# Supplementary Note: Sequence Variation in a Minibinder Against a DUF924 Domain-Containing Protein

The target was a DUF924 domain-containing protein from a Gammaproteobacteria bacterium.

Target sequence: MYGSLIEYWFSDEVSARWFNSTPEFDRQLLARYGETWQLARQGELDSWCDIAVGSLAMVILLDQCPLNMFRGSAKSFSTEARSRETARAAIDQGFDQDLTASQKSFLYMPFMHSEDLDDQALALKLFDQPGLEENLRFSRHHYGIVERFGRFPHRNEILGRKSTDSEVEYLNSKQGFKG

Starting binder sequence: MRRERAERVFRRLFRFILGRDSERARAYALALGYFYREFGNLEVVLELFEEYDPELGRELREEYERALREE

Backbone model:
């Protein structure tokens, strides 16, 4: 049910793990929503998209949850395109106007995840509003990467894509360790 | 950097930011986590902080370098 997913995702416990997860939390999320994700992928939950909070739940389920459930696998990106389609349809219907800033940040996030520069430009416009200032700064960073390389070089290994020499140089300069 | 070491450094920085006990500090901790999950390295977020909040960015960079020496 989309209502319980929204309550779960925005609860204090889960929101603390959005971007600071553990293998244990990833496993718990998979156990809780893995079957729901499969139903959504098969089109079984499309009626969620008839209203604002259902659309948000679908976007979170397709864009965010796989990053936990399938961490380290290309499968984690497998429903990103559908999440963008869902988000676009919701925005076209004005459904984002019914959401809080925090909820909007997740609805718009699939566009910032896109390797299509037009989607990146849309993300810049969507995040340019009160309450989303930090999202806008990060969106500008993503835009710059896609503008420069046409894609996210950091995804090359997980997606089995060969990096160009300039992408290798970029990745080496952005490594988290200096060893 | 080995993935396990990088994750320990990330968690140290995440706690460092959260220890500042402010609405802005919590938003920055979430941003750090988002970019680390997305990009698999911390330099992107360090550069963003240094640009948009130089004092915090400098403090975070120092903690990062200290963590690299200790972890």
């Amino acid at each position: 049910m989309y209502g319980s997913l929204i309550e779960y995702w925005f609860s204090d416990e889960v929101s603390a793990r959005w971007f600071n997860s553990t293998p244990e939390f990833d496993r718990q999320l998979l156990a809780r929503y893995g079957e729901t994700w499969q139903l959504a992928r098969q089109g079984e939950l499309d009626s969620w998209c008839d209203i604002a909070v259902g659309s948000l739940a679908m976007v979170i389920l397709l864009d965010q949850c796989p990053l936990n459930m399938f961490r380290g696998s290309a499968k984690s990106f497998s429903t990103e395109a559908r999440s963008r389609e869902t988000a676009r349809a919701a925005i076209d219907q004005g459904f984002d106007q019914d959401l809080t800033a925090s909820q909007k940040s997740f609805l718009y996030m699939p566009f910032m995840h896109s390797e299509d520069l037009d989607d990146q430009a849309l993300a810049l416009k969507l995040f340019d509003q009160p309450g989303l200032e930090e999202n806008l700064r990060f969106s500008r960073h993503h835009y710059g990467i896609v503008e420069r390389f046409g894609r996210f070089p950091h995804r090359n290994e997980i997606l089995g894509r060969k990096s160009t020499d300039s992408e290798v140089e970029y990745l080496n300069s952005k490594q988290g360790f200096k060893g | 950097m080995r993935r396990e070491r990088a994750e320990r450094v990330f968690r140290r920085l995440f706690r460092f930011i959260l220890g500042r006990d402010s609405e802005r500090a919590r938003a920055y901790a979430l941003a750090l986590g988002y970019f680390y999950r997305e990009f698999g390295n911390l330099e992107v977020v360090l550069e963003l902080f240094e640009e948009y909040d130089p004092e915090l960015g400098r403090e975070l960079r120092e903690e990062y370098e200290r963590a690299l020496r200790e972890e």

Structures and binding effects alike were computed, not measured: each effect was read from how a structure prediction model scored the interface.

## The third and fourth helices

Carrying V44L, the binder formed an interaction with the target that was predicted to match that of the incumbent, at this point the starting design. Residue 44 lies in the binder's third helix. Neither the valine nor the leucine version gave a reliably placed complex, so no contact could be assigned to either side chain. Both residues are apolar and differ mainly in size, and the modest enlargement probably offered the target little that was new. The incumbent kept V44.

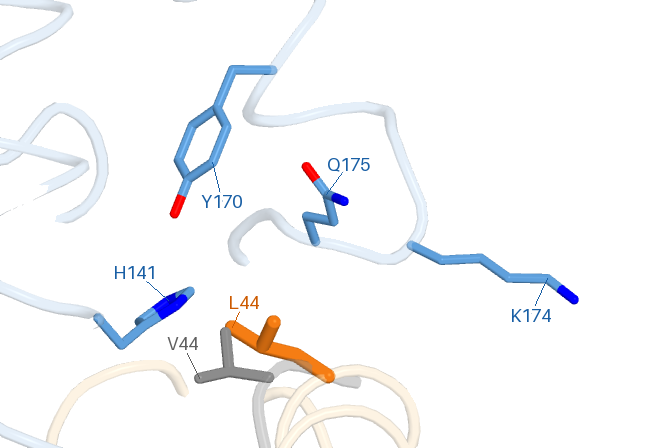
Close-up of the V44L mutation, with the old side chain in gray, the new one in orange and target residues H141, Y170, K174 and Q175 in blue. The close-ups each come from a single predicted structure, whose polar contacts are dashed; the text counts only contacts that most of the models share.

The Y64F variant, modelled in complex with the target, was seemingly no different as a binder. Position 64 is in the fourth helix, and the mutation removed only the tyrosine's hydroxyl, leaving the aromatic ring. The placement of the complex remained uncertain before and after, so contacts could not be compared. The result suggests that the hydroxyl contributed little here. Y64 stayed in the incumbent.

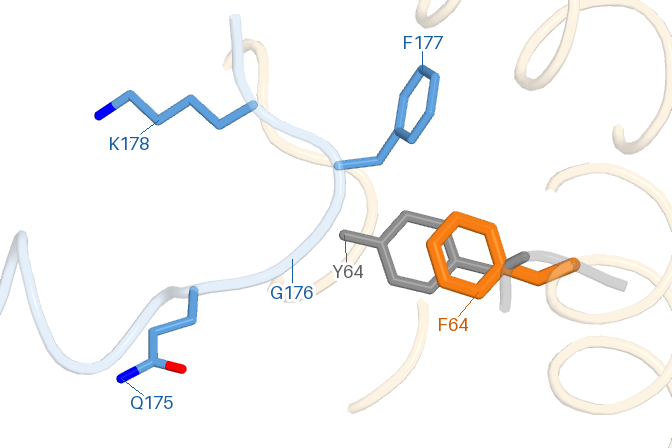
Close-up of the Y64F mutation, shown with target residues Q175, G176, F177 and K178.

## The second helix

The E38V variant's grip on the target was predicted to be looser than before. Residue 38 sits in the binder's second helix, where the mutation exchanged a negatively charged side chain for a small apolar one. Without a dependable pose for either version, no particular lost contact could be blamed. One plausible inference is that the position favored a polar or charged group, which valine cannot supply. E38 was retained.

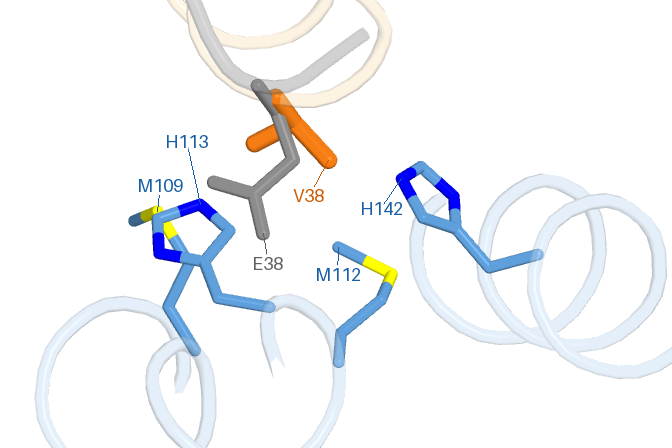
Close-up of the E38V mutation, with the old binder laid onto the new pose and target residues M109, M112, H113 and H142 drawn.

For the F39D variant, the predicted binding affinity declined. This mutation, next along the second helix, replaced a large aromatic side chain with a short, negatively charged one. Again, neither complex was placed well enough to list contacts. The loss of apolar surface, together with the added charge, is a likely reason for the decline, although the models could not show where that surface had been used. The incumbent kept F39.

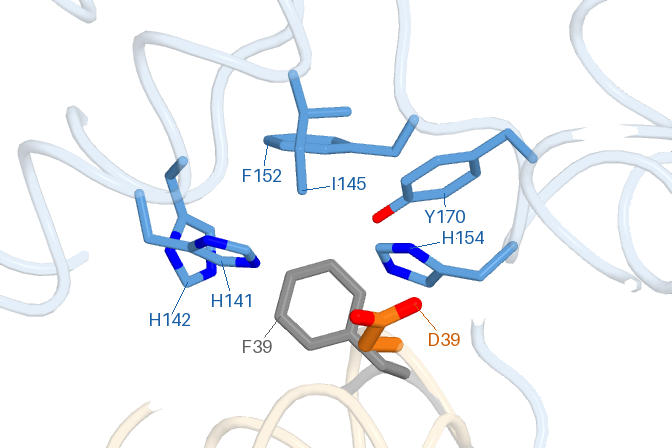
Close-up of the F39D mutation, shown with target residues H141, H142, I145, F152, H154 and Y170.

## Return to the third and fourth helices

Our model suggested that V44Y enhanced recognition of the target. The complex now had a confident arrangement, in which Y44 hydrogen-bonded to the target's H141 and Y170 and lay against K174. The valine had shown no assignable contact. Tyrosine combines an aromatic ring with a polar hydroxyl, a pairing that neither valine nor the earlier leucine has, and this probably suited a patch made of a histidine, a tyrosine and a lysine. V44Y was carried forward, and the design bearing it became the incumbent.

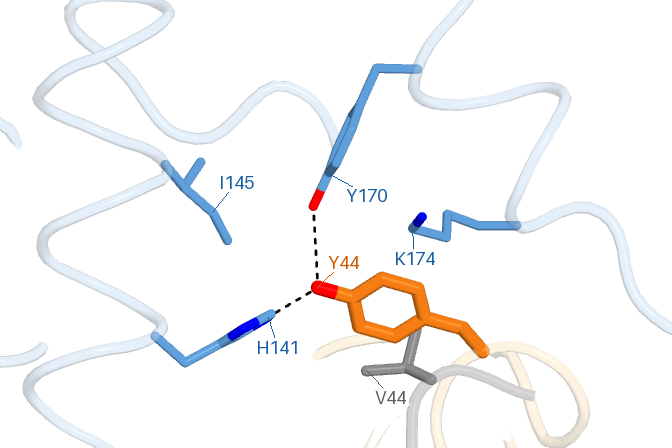
Close-up of the V44Y mutation, with the old binder laid onto the new pose and target residues H141, I145, Y170 and K174 drawn.

Carrying Y64S, the binder formed an interaction with the target that was predicted to be much weaker than that of the incumbent. In the incumbent, Y64 made no lasting contact with the target, yet with serine in its place the confident pose disappeared. Direct contacts therefore do not explain the loss. Because phenylalanine had been tolerated here in the starting design, the aromatic ring may matter more than the hydroxyl, perhaps by supporting the binder's own fold. Y64 was kept.

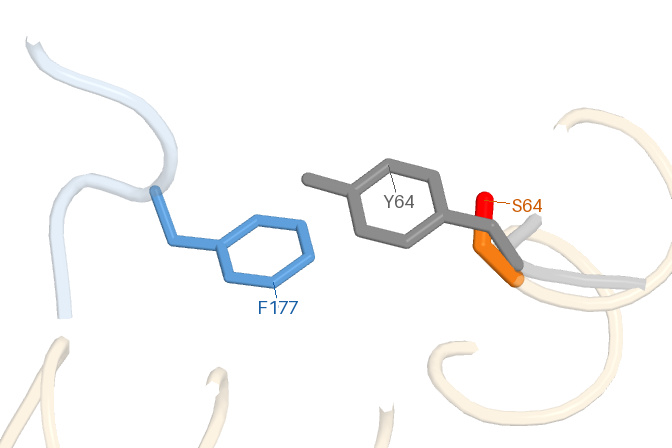
Close-up of the Y64S mutation, with the variant laid onto the earlier design's pose and target residue F177 drawn.

The L68R variant, modelled in complex with the target, was seemingly no different as a binder. Residue 68 is near the end of the fourth helix. Neither the apolar leucine nor the long, positively charged arginine held a steady contact with the target. A substantial change in chemistry thus passed almost unnoticed, as would be expected of a side chain outside the working interface. The incumbent was unchanged, with L68 in place.

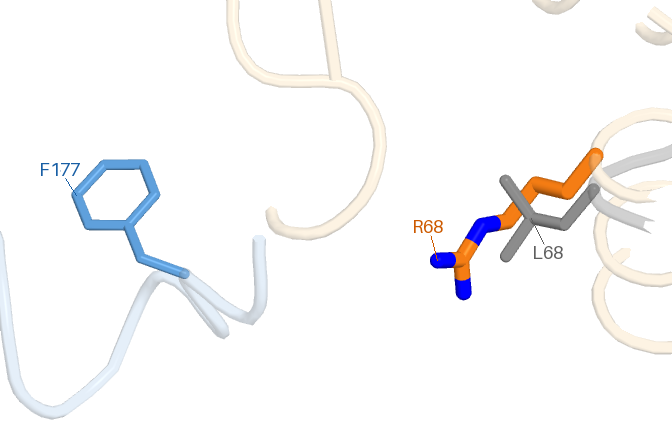
Close-up of the L68R mutation, shown with target residue F177.

## The second helix at its contact face

The R37Y variant's grip on the target was predicted to be far looser than before. In the incumbent, R37 hydrogen-bonded to the backbone of the target's W18 and to Q64, while also resting against F19 and L67. With tyrosine, no confident pose remained, so none of these contacts could be confirmed. Tyrosine has an aromatic ring and a hydroxyl but lacks arginine's positive charge and its several hydrogen-bonding groups, and it probably could not fill the same role. R37 was retained.

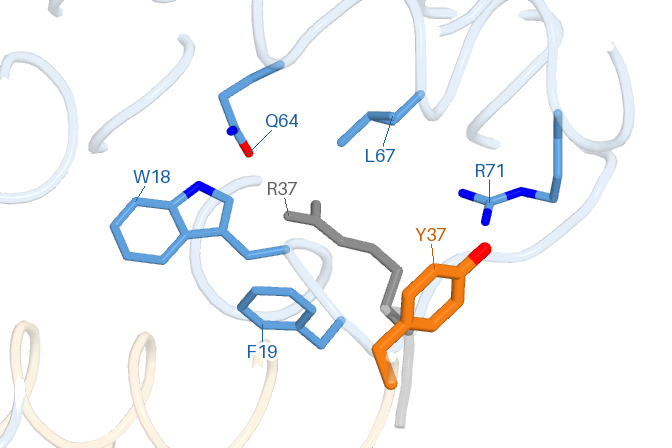
Close-up of the R37Y mutation, shown with target residues W18, F19, Q64, L67 and R71.

For the F39W variant, the predicted binding affinity declined sharply. F39 had lain against the target's H141, I145 and H154, and the tryptophan version had no confident pose in which to look for replacements. Tryptophan is also aromatic, so aromaticity alone was evidently not enough. Its greater bulk may have been hard to accommodate, whereas the earlier aspartate had failed to supply apolar surface at all. F39 remained in the incumbent.

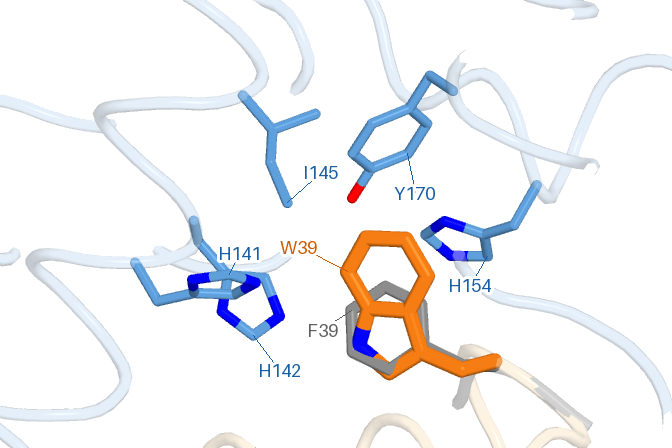
Close-up of the F39W mutation, shown with target residues H141, H142, I145, H154 and Y170.

## The ends of the second and third helices

Our model suggested that Y52F enhanced recognition of the target. Residue 52 lies at the far end of the third helix, where the tyrosine had only grazed the target's R137 and H141. Phenylalanine rested more firmly against R137, though the light touch on H141 was no longer seen. Removing the hydroxyl made the side chain less polar, which probably made it easier to bury against its neighbor. Y52F was added to the incumbent alongside V44Y.

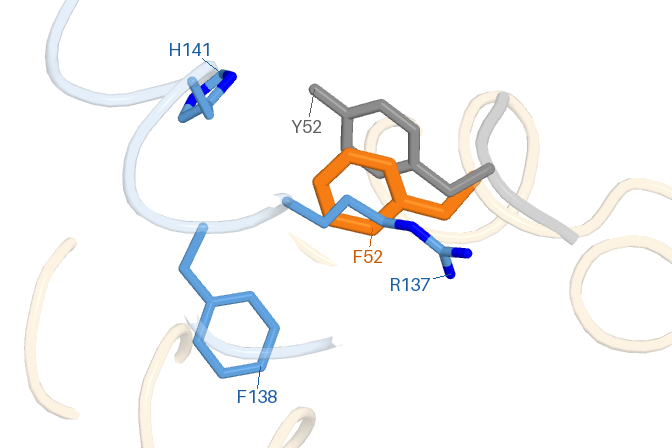
Close-up of the Y52F mutation, shown with target residues R137, F138 and H141.

Carrying Y28H, the binder formed an interaction with the target that was predicted to be stronger than that of the incumbent. Residue 28 is in the early part of the second helix. Tyrosine had made only slight contact with the target's E134, and histidine did the same, so the contacts do not account for the gain. Histidine can carry a positive charge, which might suit a nearby glutamate, but no hydrogen bond or salt bridge appeared to support that idea. Y28H was carried forward.

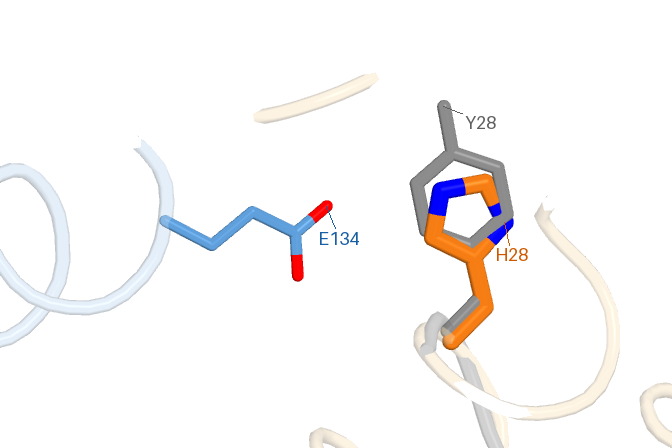
Close-up of the Y28H mutation, shown with target residue E134.

The E47A variant, modelled in complex with the target, was seemingly a stronger binder. This was surprising from the contacts alone: E47, in the third helix, had formed a salt bridge with the target's K174, and A47 made no steady contact at all. Elsewhere, the binder's E43 came to rest against the target's F177, but that single new contact is thin evidence for the improvement. The result remains unexplained, beyond showing that this salt bridge was not essential in the model. E47A joined the incumbent.

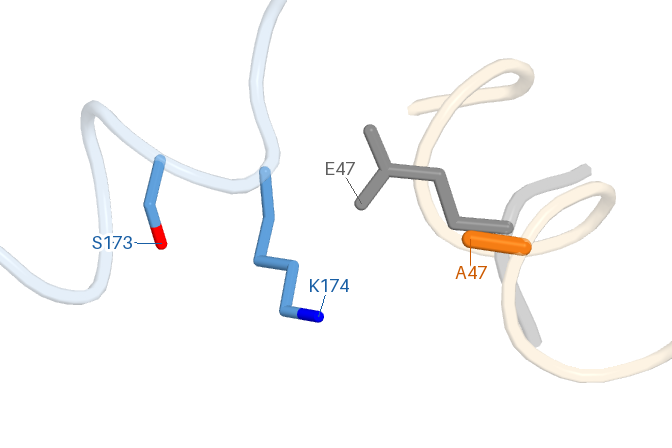
Close-up of the E47A mutation, shown with target residues S173 and K174.

## Both helices against the target

The L30Y variant's grip on the target was predicted to be no tighter or looser than before. In the second helix, L30 had rested against the target's F19. Tyrosine kept that contact, added one with W18 and hydrogen-bonded to the backbone of S15. Nearby, the binder's Y34 gained contact with F138 and a hydrogen bond to H142, but R37 lost its contact with L67 and E43 lost F177. The gains may simply have been offset by these losses. The incumbent kept L30.

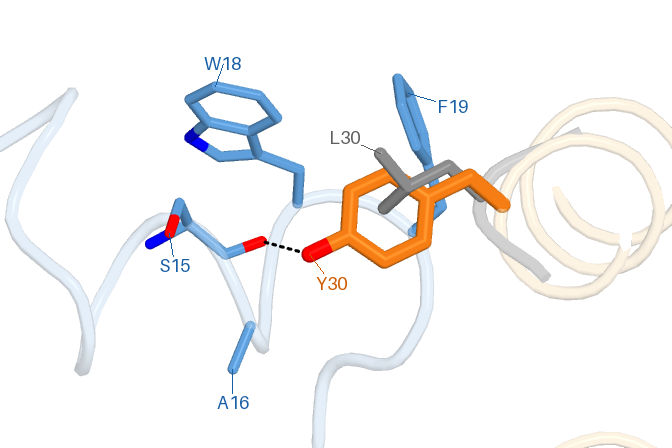
Close-up of the L30Y mutation, shown with target residues S15, A16, W18 and F19.

For the Y44E variant, the predicted binding affinity declined sharply. Glutamate still hydrogen-bonded to the target's H141 and Y170 and still touched H141 and K174, but the tyrosine's packing against Y170 was gone. The binder's L30 and F39 gained contacts with W18 and H142, and E38 exchanged its packing against H154 for a backbone hydrogen bond, while E43 lost F177. Hydrogen bonds alone apparently did not replace the aromatic surface. Y44 was retained.

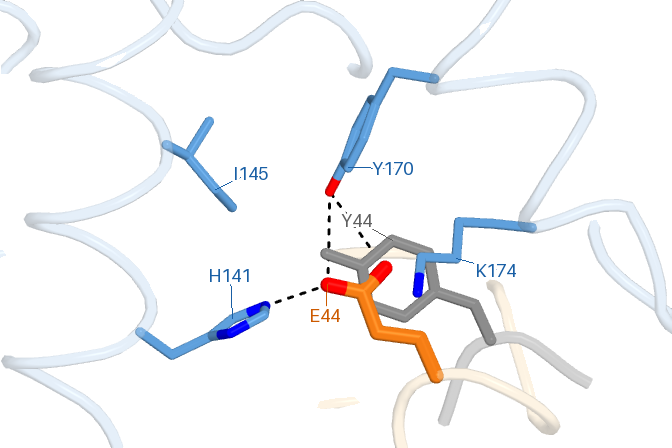
Close-up of the Y44E mutation, shown with target residues H141, I145, Y170 and K174.

Our model suggested that Y44D strongly hindered recognition of the target. Here the confident pose was lost, and with it any view of the hydrogen bonds to H141 and Y170 or the packing against H141, Y170 and K174. Aspartate is shorter than glutamate and, like it, charged and without a ring, so it was probably also a poor stand-in for tyrosine's shape. The incumbent again kept Y44.

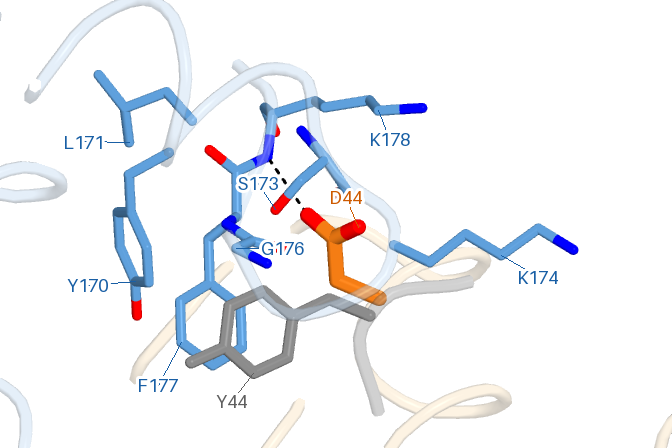
Close-up of the Y44D mutation, shown with target residues Y170, L171, S173, K174, G176, F177 and K178.

Carrying F35A and F49L together, the binder formed an interaction with the target that was predicted to be stronger than that of the incumbent. F35, in the second helix, had lain against the target's F138 and H142, and A35 kept only F138. F49, in the third helix, had made no steady contact, while L49 lightly touched F138. Around them, A31 gained E134, Y34 gained F138 and F39 gained H142, whereas R24 lost a salt bridge with E134, R37 lost L67 and E43 lost F177. Smaller side chains may have let their neighbors settle differently, but the two mutations were not separated, so neither can be credited alone. Both were carried forward.

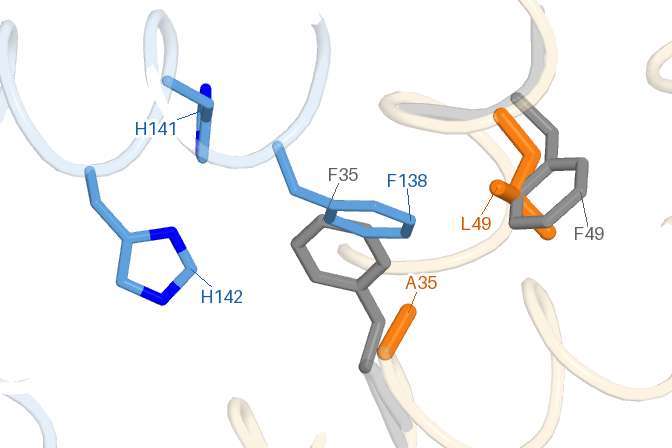
Close-up of the F35A and F49L mutations, shown with target residues F138, H141 and H142.

## The assembled interface

The best design overall combined V44Y, Y52F, Y28H, E47A, F35A and F49L, and was predicted to bind far better than the starting design, with a confident interface.

Final binder sequence: MRRERAERVFRRLFRFILGRDSERARAHALALGYAYREFGNLEYVLALLEEFDPELGRELREEYERALREE

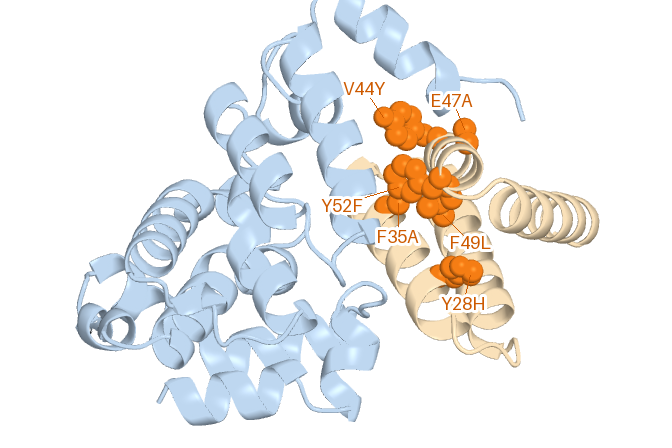
The whole final complex, with the target in pale blue, the binder in pale orange and the side chains that differ from the start as orange spheres.

## What this target wants from a binder

The predictions favored a tyrosine at binder position 44, facing the target's H141, Y170 and K174. Valine and leucine were indistinguishable there in the starting design, and the acidic residues were predicted to fare far worse, even when glutamate kept its hydrogen bonds. Position 39 favored phenylalanine, set among H141, H142, I145 and H154; both a small acid and a bulkier tryptophan were predicted to weaken binding. Position 37 favored arginine over tyrosine, reaching the backbone of W18 and the side chain of Q64. Position 38 favored glutamate over valine, and in the final model it hydrogen-bonded to H154.

Phenylalanine was preferred to tyrosine at position 52, beside R137 and F138. Position 30 accepted leucine or tyrosine against F19. Histidine at 28 and alanine at 47 were favored for reasons the contacts did not reveal, and the benefit of A35 with L49 belongs to the pair. Away from the contacts, position 64 appeared to need an aromatic ring, while position 68 tolerated a large change.

The final model also placed R11 by N20 and S21, and Y34 among F19, M112, H113, F138 and H142, but neither residue was varied, so their importance was untested. Overall, the predictions favored well-fitted aromatic side chains around the histidine-rich patch and an arginine near W18. They advised against acidic replacements at 39 and 44, and against assuming that extra contacts, or a salt bridge, must improve the predicted binding.